Client: My target is a Campylobacter protein containing a type IV restriction endonuclease Mrr domain: MQEIKQENQVKTNQEKRVFGLAKSRKDNKESNYQKGRKYELYIKNFFENKEYKVYPKGYIEKRKDGGIDLIAYKNNEMALIQCKNWTNPPKQKELKVFVINCDLYINQNKDKIKDKTIRKLFITSNSKQDYGVKCFLEEYNKQNDIKIEYIIINTED

My starting design is a 76-residue minibinder: MKDYSVFVVDKNGKVRKVSPEKYKDLKDFLILYEAKIEDGKPQINQVRVSSKGFELYFENKEKFRKELLEELKKLQ

This is the structural model for those sequences.
């Protein structure tokens, strides 16, 4: 039974390659985009189910900021959130972009946030953590009052 | 990793250290911390949150941070 399944999968992959000679990487990129949107909505829904108000910044502003996907509010707390549902672990550059955009947002919205506790949440589904990310987090969090919280949340449980 | 230790929050909401050998097979955790102590403060490298631990983590961060620090001090 399992051998038959493996042979069918291999044959199906060959048929996909033959049929897919015209299939572009744009189609695969769009599927990865949809997977990223589903993860982002999963995280958004969780916060909303716990009485957070959530602004889907990335979706509404068409990703022009690039580094903040969601802003979640509850009581005196404001969470600046990026969600990554990637096959490979995120790299140091993604965290750098995230915190630059967080700090830009904070500076541009001083009046709105003056009485709030700010959290910087980098959320990923990948259980592996890049070594460069580990080094960056250690250095950044020693030097900055608002820490980055690197949070691994697997959707497959 | 040599510099970081692993801690879990169990079903009773208590933080405890987990040995590296058991880390790979750990299935029943609510929250998992990779952390060390530096300058008397916890340095948290990452947090793993199960679906059951999601609310617990976000509602009890300071409680668990204090408990994590107490466990880290035992390693000094």
């Amino acid at each position: 039974m399992q051998e038959i399944k493996q042979e069918n999968q291999v044959k199906t992959n060959q048929e996909k390659r033959v049929f897919g000679l015209a299939k572009s990487r744009k189609d695969n990129k769009e599927s990865n985009y949809q997977k990223g949107r589903k993860y982002e909505l999963y995280i958004k829904n969780f916060f909303e189910n716990k009485e957070y108000k959530v602004y889907p910044k990335g979706y509404i502003e068409k990703r022009k900021d690039g580094g903040i996907d969601l802003i979640a509010y509850k009581n005196n707390e404001m969470a600046l959130i990026q969600c990554k549902n990637w096959t490979n672990p995120p790299k140091q550059k993604e965290l750098k972009v995230f915190v630059i955009n967080c700090d830009l947002y904070i500076n541009q919205n001083k009046d709105k946030i003056k009485d709030k506790t700010i959290r910087k949440l980098f959320i990923t589904s990948n259980s592996k953590q890049d070594y460069g990310v580990k080094c960056f987090l250690e250095e950044y969090n020693k030097q900055n009052d608002i820490k980055i919280e690197y949070i691994i949340i697997n959707t497959e449980d | 990793m040599k510099d970081y230790s692993v801690f879990v929050v169990d079903k009773n909401g208590k933080v405890r250290k987990v040995s590296p050998e058991k880390y790979k097979d750990l299935k029943d955790f609510l929250i998992l911390y990779e952390a060390k102590i530096e300058d008397g403060k916890p340095q948290i490298n990452q947090v793993r949150v199960s679906s059951k631990g999601f609310e617990l983590y976000f509602e009890n961060k300071e409680k668990f941070r204090k408990e994590l620090l107490e466990e880290l001090k035992k390693l000094q």

How does it sit?

Consultant: Both the structures and the outcomes here are computed, not measured. Binder strand 4 pairs with a target strand, Val47 and Val49 making backbone hydrogen bonds along target Tyr150 to Ile152. On binder helix 2, Phe54 and Phe58 cover a hydrophobic patch around target Phe46 and Phe47. Strand 3 adds salt bridges to target Lys134, Glu138 and Lys142.

Client: What's the binding verdict on Y4R, K36A, N45F and V47I together?

Consultant: Unfavorable: much weaker predicted binding. Binder Arg4 gains a salt bridge to target Glu138, but Ala36 loses one, and Phe45 gives up a side-chain hydrogen bond to target Gln129. Ile47 preserves the strand pairing. The polar losses may outweigh the gain.

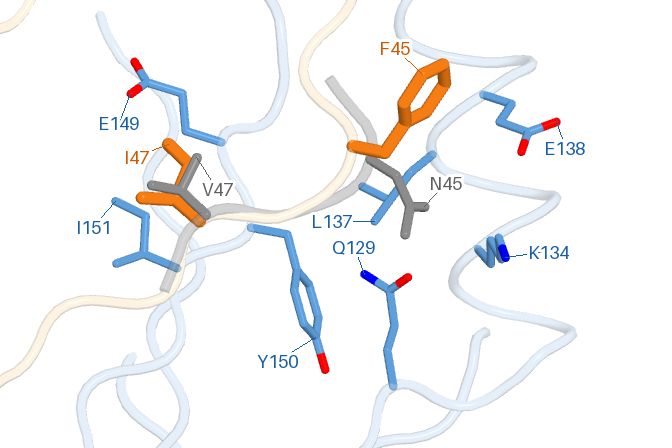
N45F and V47I near target Gln129, Glu138 and Tyr150, with old side chains gray, new ones orange and target residues blue. Each close-up shows one of several predicted models, with close polar atoms joined by dashes; a bond that most other predictions lack is treated as absent in the text.

Client: Would R48L make binding worse or better?

Consultant: Far worse, by prediction. Leucine still lies against target Ile152, but cannot make arginine's hydrogen bond to the target's Ser127 backbone, which may help anchor strand 4.

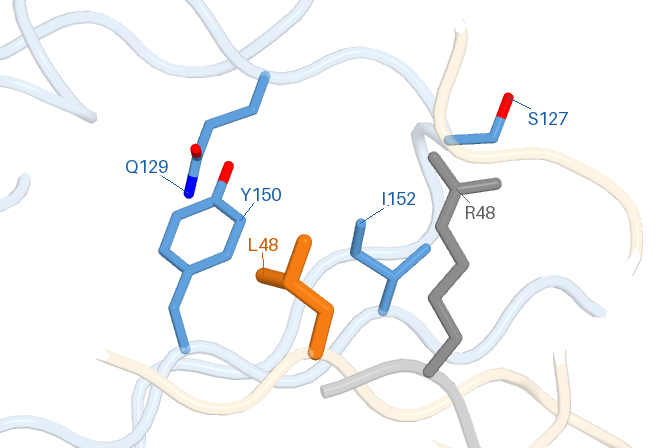
R48L beside target Ser127 and Ile152.

Client: Could Q46M, S51N, F54I and E55A give a tighter hold?

Consultant: No, a looser modelled hold. Binder positions 46 and 51 lose hydrogen bonds to target Gln129 and Asp157, Ile54 no longer reaches target Phe47, and Ala55 drops the salt bridge to target Lys50. Binder Glu59 takes over that bridge, apparently without making up the difference.

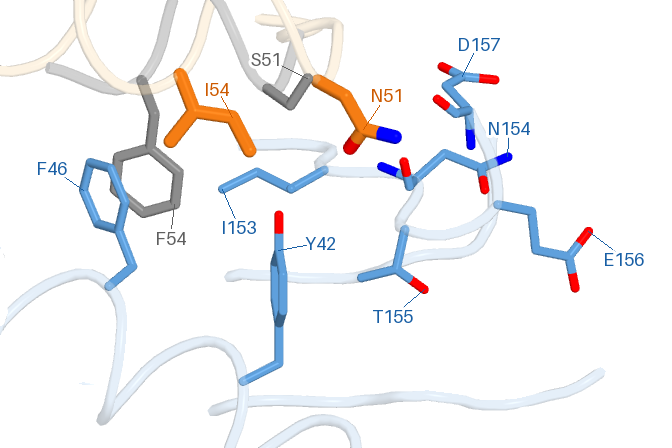
F54I and S51N near target Phe46, Ile153 and Asp157.

Client: Any binding benefit from E55Q?

Consultant: None. It's a large predicted liability, with no reliable placement on the target. Glutamine keeps the size but removes the charge, suggesting that helix 2's salt bridge to target Lys50 matters.

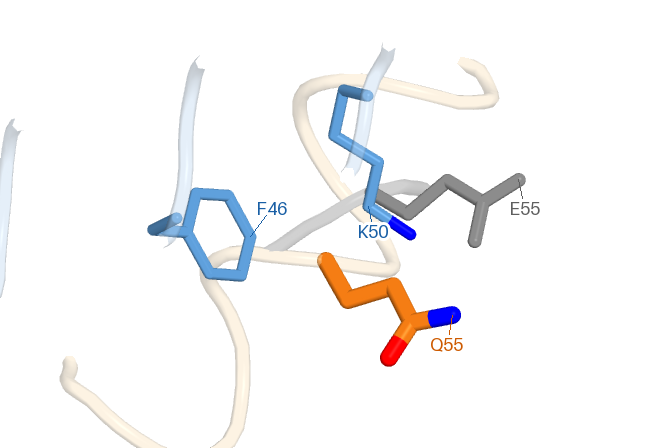
E55Q beside target Phe46 and Lys50.

Client: What's the verdict on R48F?

Consultant: Unfavorable: much weaker expected binding, and uncertain docking. Like leucine, phenylalanine has no side-chain donor for the target's Ser127 backbone, so hydrophobic bulk seems a poor replacement for arginine.

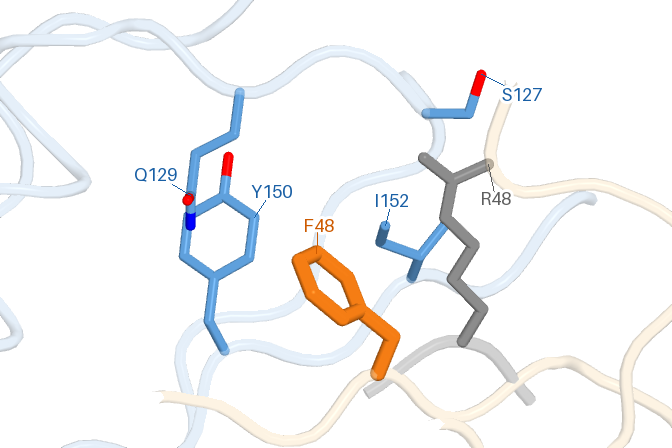
R48F near target Ser127 and Ile152.

Client: Hypothetically, is V47I alone worse or better for binding?

Consultant: Worse, in the model. The strand pairing survives and isoleucine adds contact with target Ile151, while binder Gln43 loses a hydrogen bond to the target's Glu138 backbone. These contacts don't clearly explain the decline.

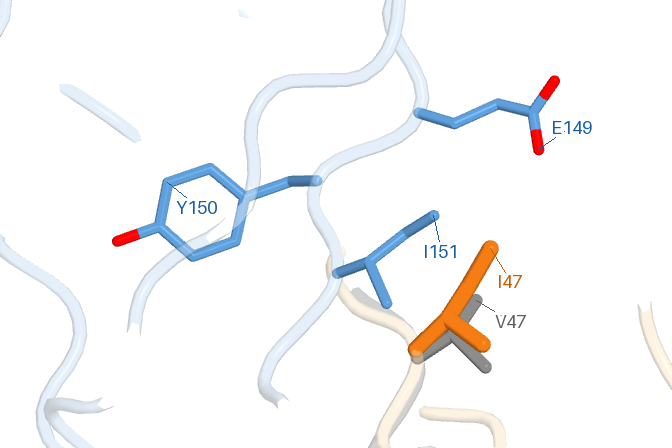
V47I beside target Glu149, Tyr150 and Ile151.

Client: Could M1I, R48Y, F54A and Y57F tighten the hold?

Consultant: No, a far looser hold is predicted, with no dependable arrangement. Ala54 removes a ring from the hydrophobic patch, Phe57 lacks the hydroxyl that bonds to target Glu149, and binder Arg48 is gone. Any of these could contribute.

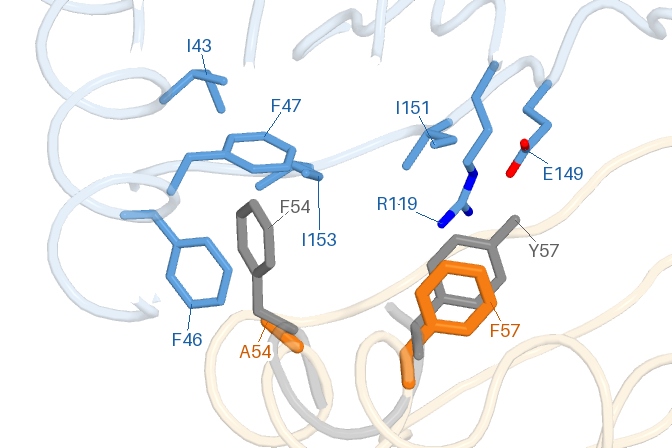
F54A and Y57F overlaid on the earlier design's pose, near target Phe46, Phe47 and Glu149.

Client: Any benefit from Q46I?

Consultant: None. It's a major computed liability, and the binder's position becomes unclear. Isoleucine generally suits strands, but cannot reproduce glutamine's hydrogen bond to target Gln129, a plausible cost.

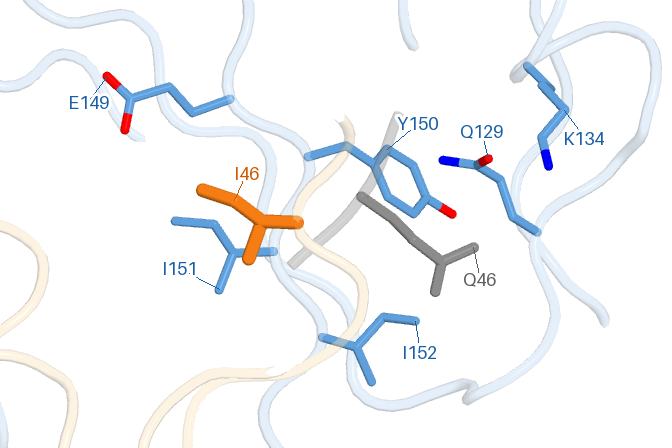
Q46I near target Gln129 and Ile152.

Client: What's the verdict on M1I, E34L, F54Y and F58L?

Consultant: Unfavorable: much weaker predicted binding, without a trustworthy complex. Leu34 cannot form a salt bridge with target Lys134, and both binder rings over the hydrophobic patch change, so the blame can't be separated.

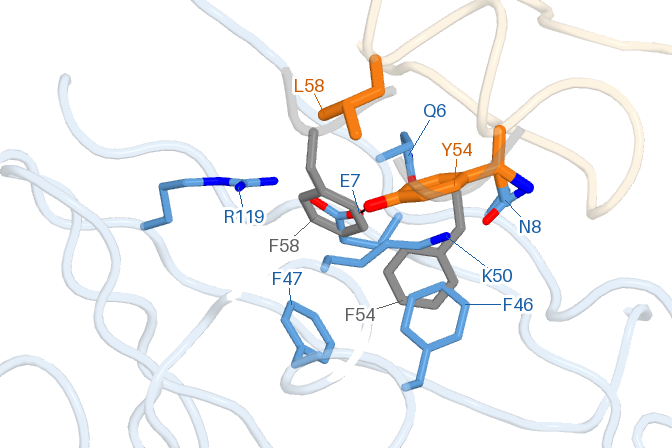
F54Y and F58L near target Phe46, Phe47 and Arg119.

Client: Would E38D, Q46E, R48M and S51A bind worse or better?

Consultant: Far worse, as modelled, and the new contacts are uncertain. Met48 and Ala51 lack the groups that hydrogen-bond to target Ser127 and Asp157, which may be part of the reason.

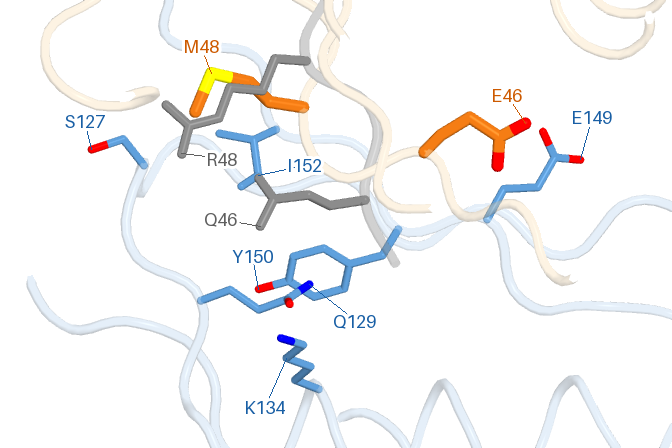
Q46E and R48M near target Ser127, Gln129 and Ile152.

Client: Could N45V, Q46I, V47R and Y57T grip more tightly?

Consultant: No, the expected grip is far looser, with no settled docking. The mutant removes both strand 4 amides that bond to target Gln129 and introduces a charge near target Ile151. Q46I is already harmful alone.

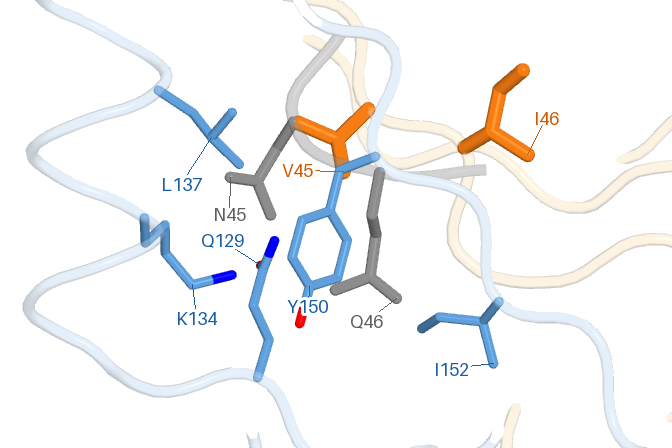
Q46I and N45V superimposed on the earlier design's pose, near target Gln129 and Lys134.

Client: Any benefit from Y4K?

Consultant: None. It's a large predicted liability. The binder's loop tyrosine hydrogen-bonds to target Glu138, and lysine might seem a natural partner for that acid. Yet the mutant cannot be placed reliably, leaving the cause unclear.

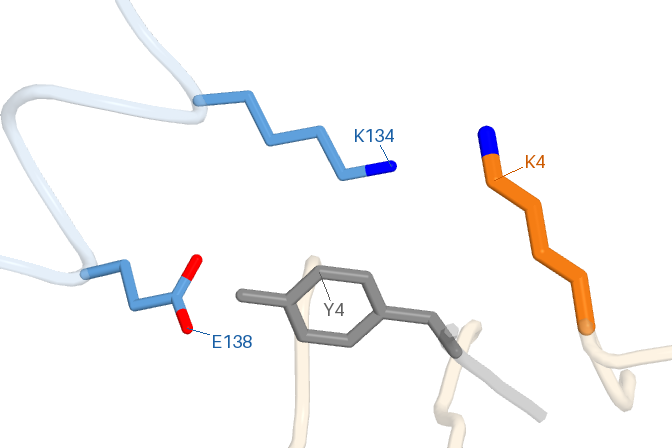
Y4K beside target Lys134 and Glu138.

Client: What's the verdict on R48L, S51R, F54I and F58T?

Consultant: Unfavorable: much weaker computed binding, with doubtful geometry. R48L hurts by itself, and shrinking both helix 2 phenylalanines probably leaves the target's hydrophobic patch poorly covered.

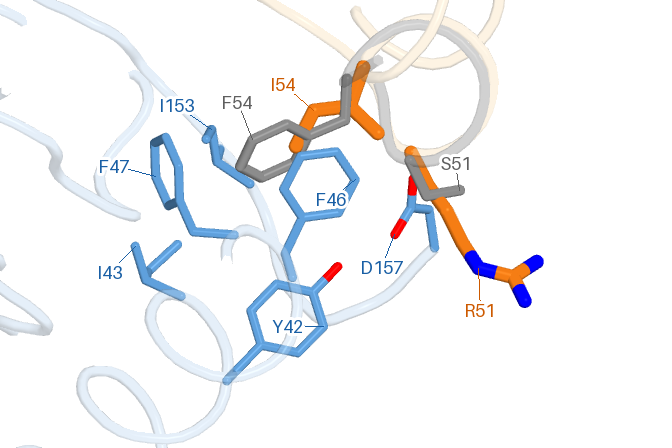
F54I and S51R overlaid on the earlier design's pose, near target Phe46, Ile153 and Asp157.

Client: Would K36H make binding worse or better?

Consultant: Far worse, by prediction, and no convincing complex emerges. Histidine is shorter than lysine and mostly neutral, so it likely cannot sustain strand 3's salt bridge to target Glu138.

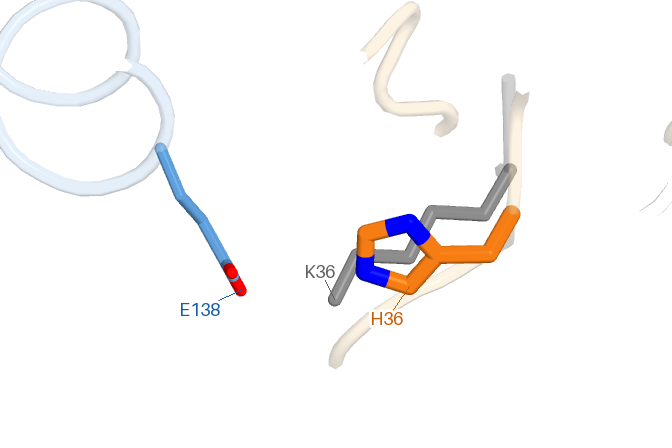
K36H superimposed on the earlier design's pose, beside target Glu138.

Client: Could S51E give a tighter hold?

Consultant: No, the predicted hold stays similar. This helix 2 position trades hydrogen bonds with target Asp157 for packing against target Phe46, so those bonds appear replaceable. The starting design remains the best design so far.

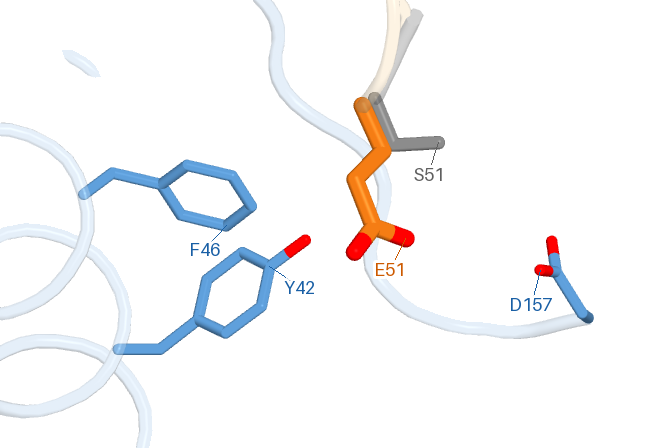
S51E near target Tyr42, Phe46 and Asp157.

Client: Any benefit from E38I, V47F, R48Q and F54V?

Consultant: None. The set is a severe modelled liability, with an unresolved interface. Possible causes include losing binder Glu38's salt bridge to target Lys142, crowding the paired strands, replacing binder Arg48 and underfilling the hydrophobic patch.

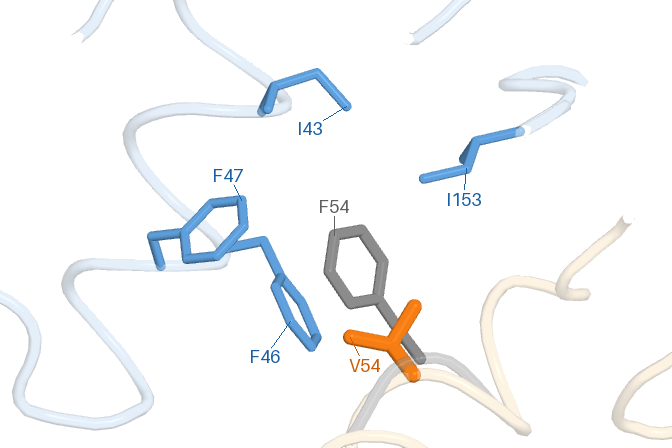
F54V overlaid on the earlier design's pose, near target Phe46, Phe47 and Ile153.

Client: What's the verdict on F58M?

Consultant: Favorable: stronger predicted binding. Methionine keeps contact with target Phe47, Arg119 and Leu121, exchanges Phe46 and Ile151 for Tyr52, and hydrogen-bonds through its backbone to Arg119. A flexible hydrophobic chain may fit here better than a rigid ring. This becomes the best design so far, and F58M carries forward.

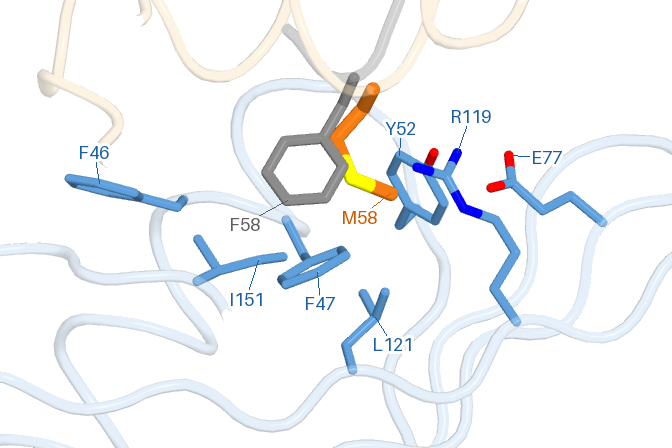
F58M among target Phe47, Tyr52, Arg119 and Leu121.

Client: Would adding S50D, S51R, Y57W and K61I be worse or better?

Consultant: Far worse for expected binding. Target Glu149 loses both its hydrogen bond from binder Tyr57 and its salt bridge from Lys61. Trp57 and Arg51 retain packing, while Asp50 only grazes the target. Leaving that acid without those partners plausibly contributes.

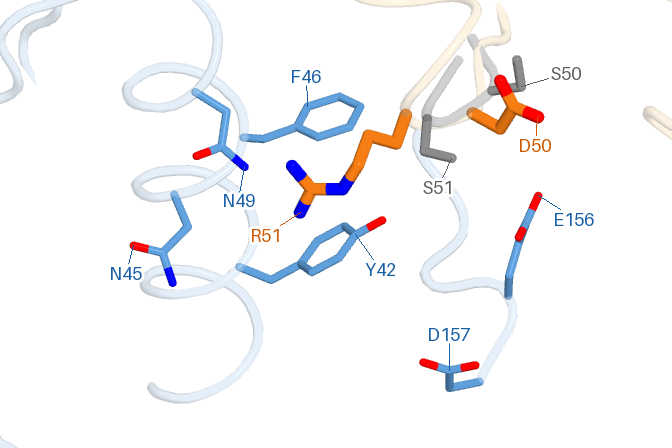
S51R and S50D near target Tyr42, Phe46 and Asp157.

Client: Could L32G, V47I, S51P and F54L tighten the F58M design's hold?

Consultant: Yes, a tighter predicted hold. Leu54 keeps target Phe46 and Ile153, trading Phe47 and Lys50 for Ile151. Binder Ile47 adds packing against target Glu149 and Ile151. Pro51 loses the hydrogen bond to target Asp157 and only brushes the surface, though proline may suit the start of helix 2. Position 32, on strand 3, makes no lasting contact before or after. No single substitution earns the credit, especially as V47I alone hurts the starting design. All four are kept.

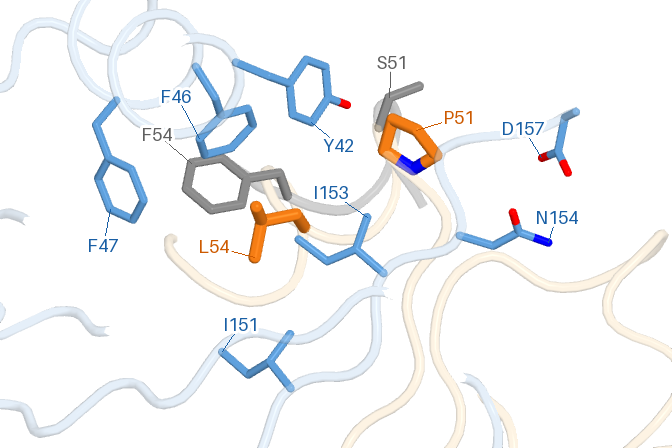
F54L and S51P near target Phe46, Ile151, Ile153 and Asp157.

Client: Which design is best overall?

Consultant: The one with L32G, V47I, S51P, F54L and F58M, predicted to bind far better than the start: MKDYSVFVVDKNGKVRKVSPEKYKDLKDFLIGYEAKIEDGKPQINQIRVSPKGLELYMENKEKFRKELLEELKKLQ

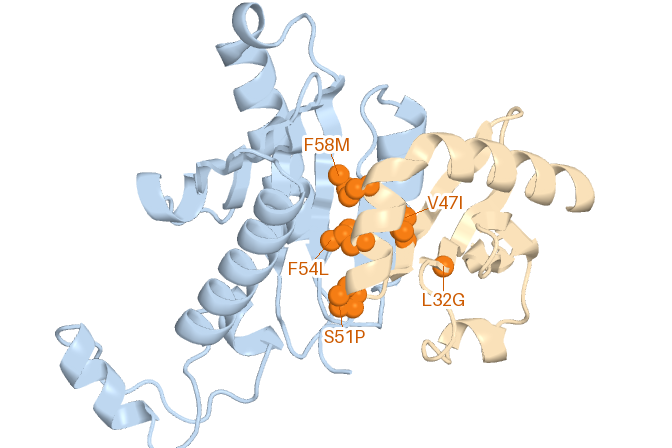
The final complex, with the target pale blue, the binder pale orange and side chains that differ from the start as orange spheres.

Client: So what does this target want from a binder?

Consultant: The predictions favor backbone pairing from binder positions 47 and 49 to target Tyr150 and Ile152, supported by hydrogen-bonding side chains: Gln46 for target Gln129 and Arg48 for target Ser127. They favor complementary charges, with binder Lys36 facing Glu138 and binder Glu55 facing Lys50, and probably binder Tyr57 and Lys61 as partners for target Glu149.

Over the hydrophobic patch, they favor methionine at 58 and, alongside Gly32, Ile47 and Pro51, leucine at 54. Position 51 tolerates some change. They argue against hydrophobic replacements at 46 or 48, removing the charge at 36 or 55, and lysine at 4. Very small side chains at 54 or 58 also look risky, though that evidence comes only from combined substitutions.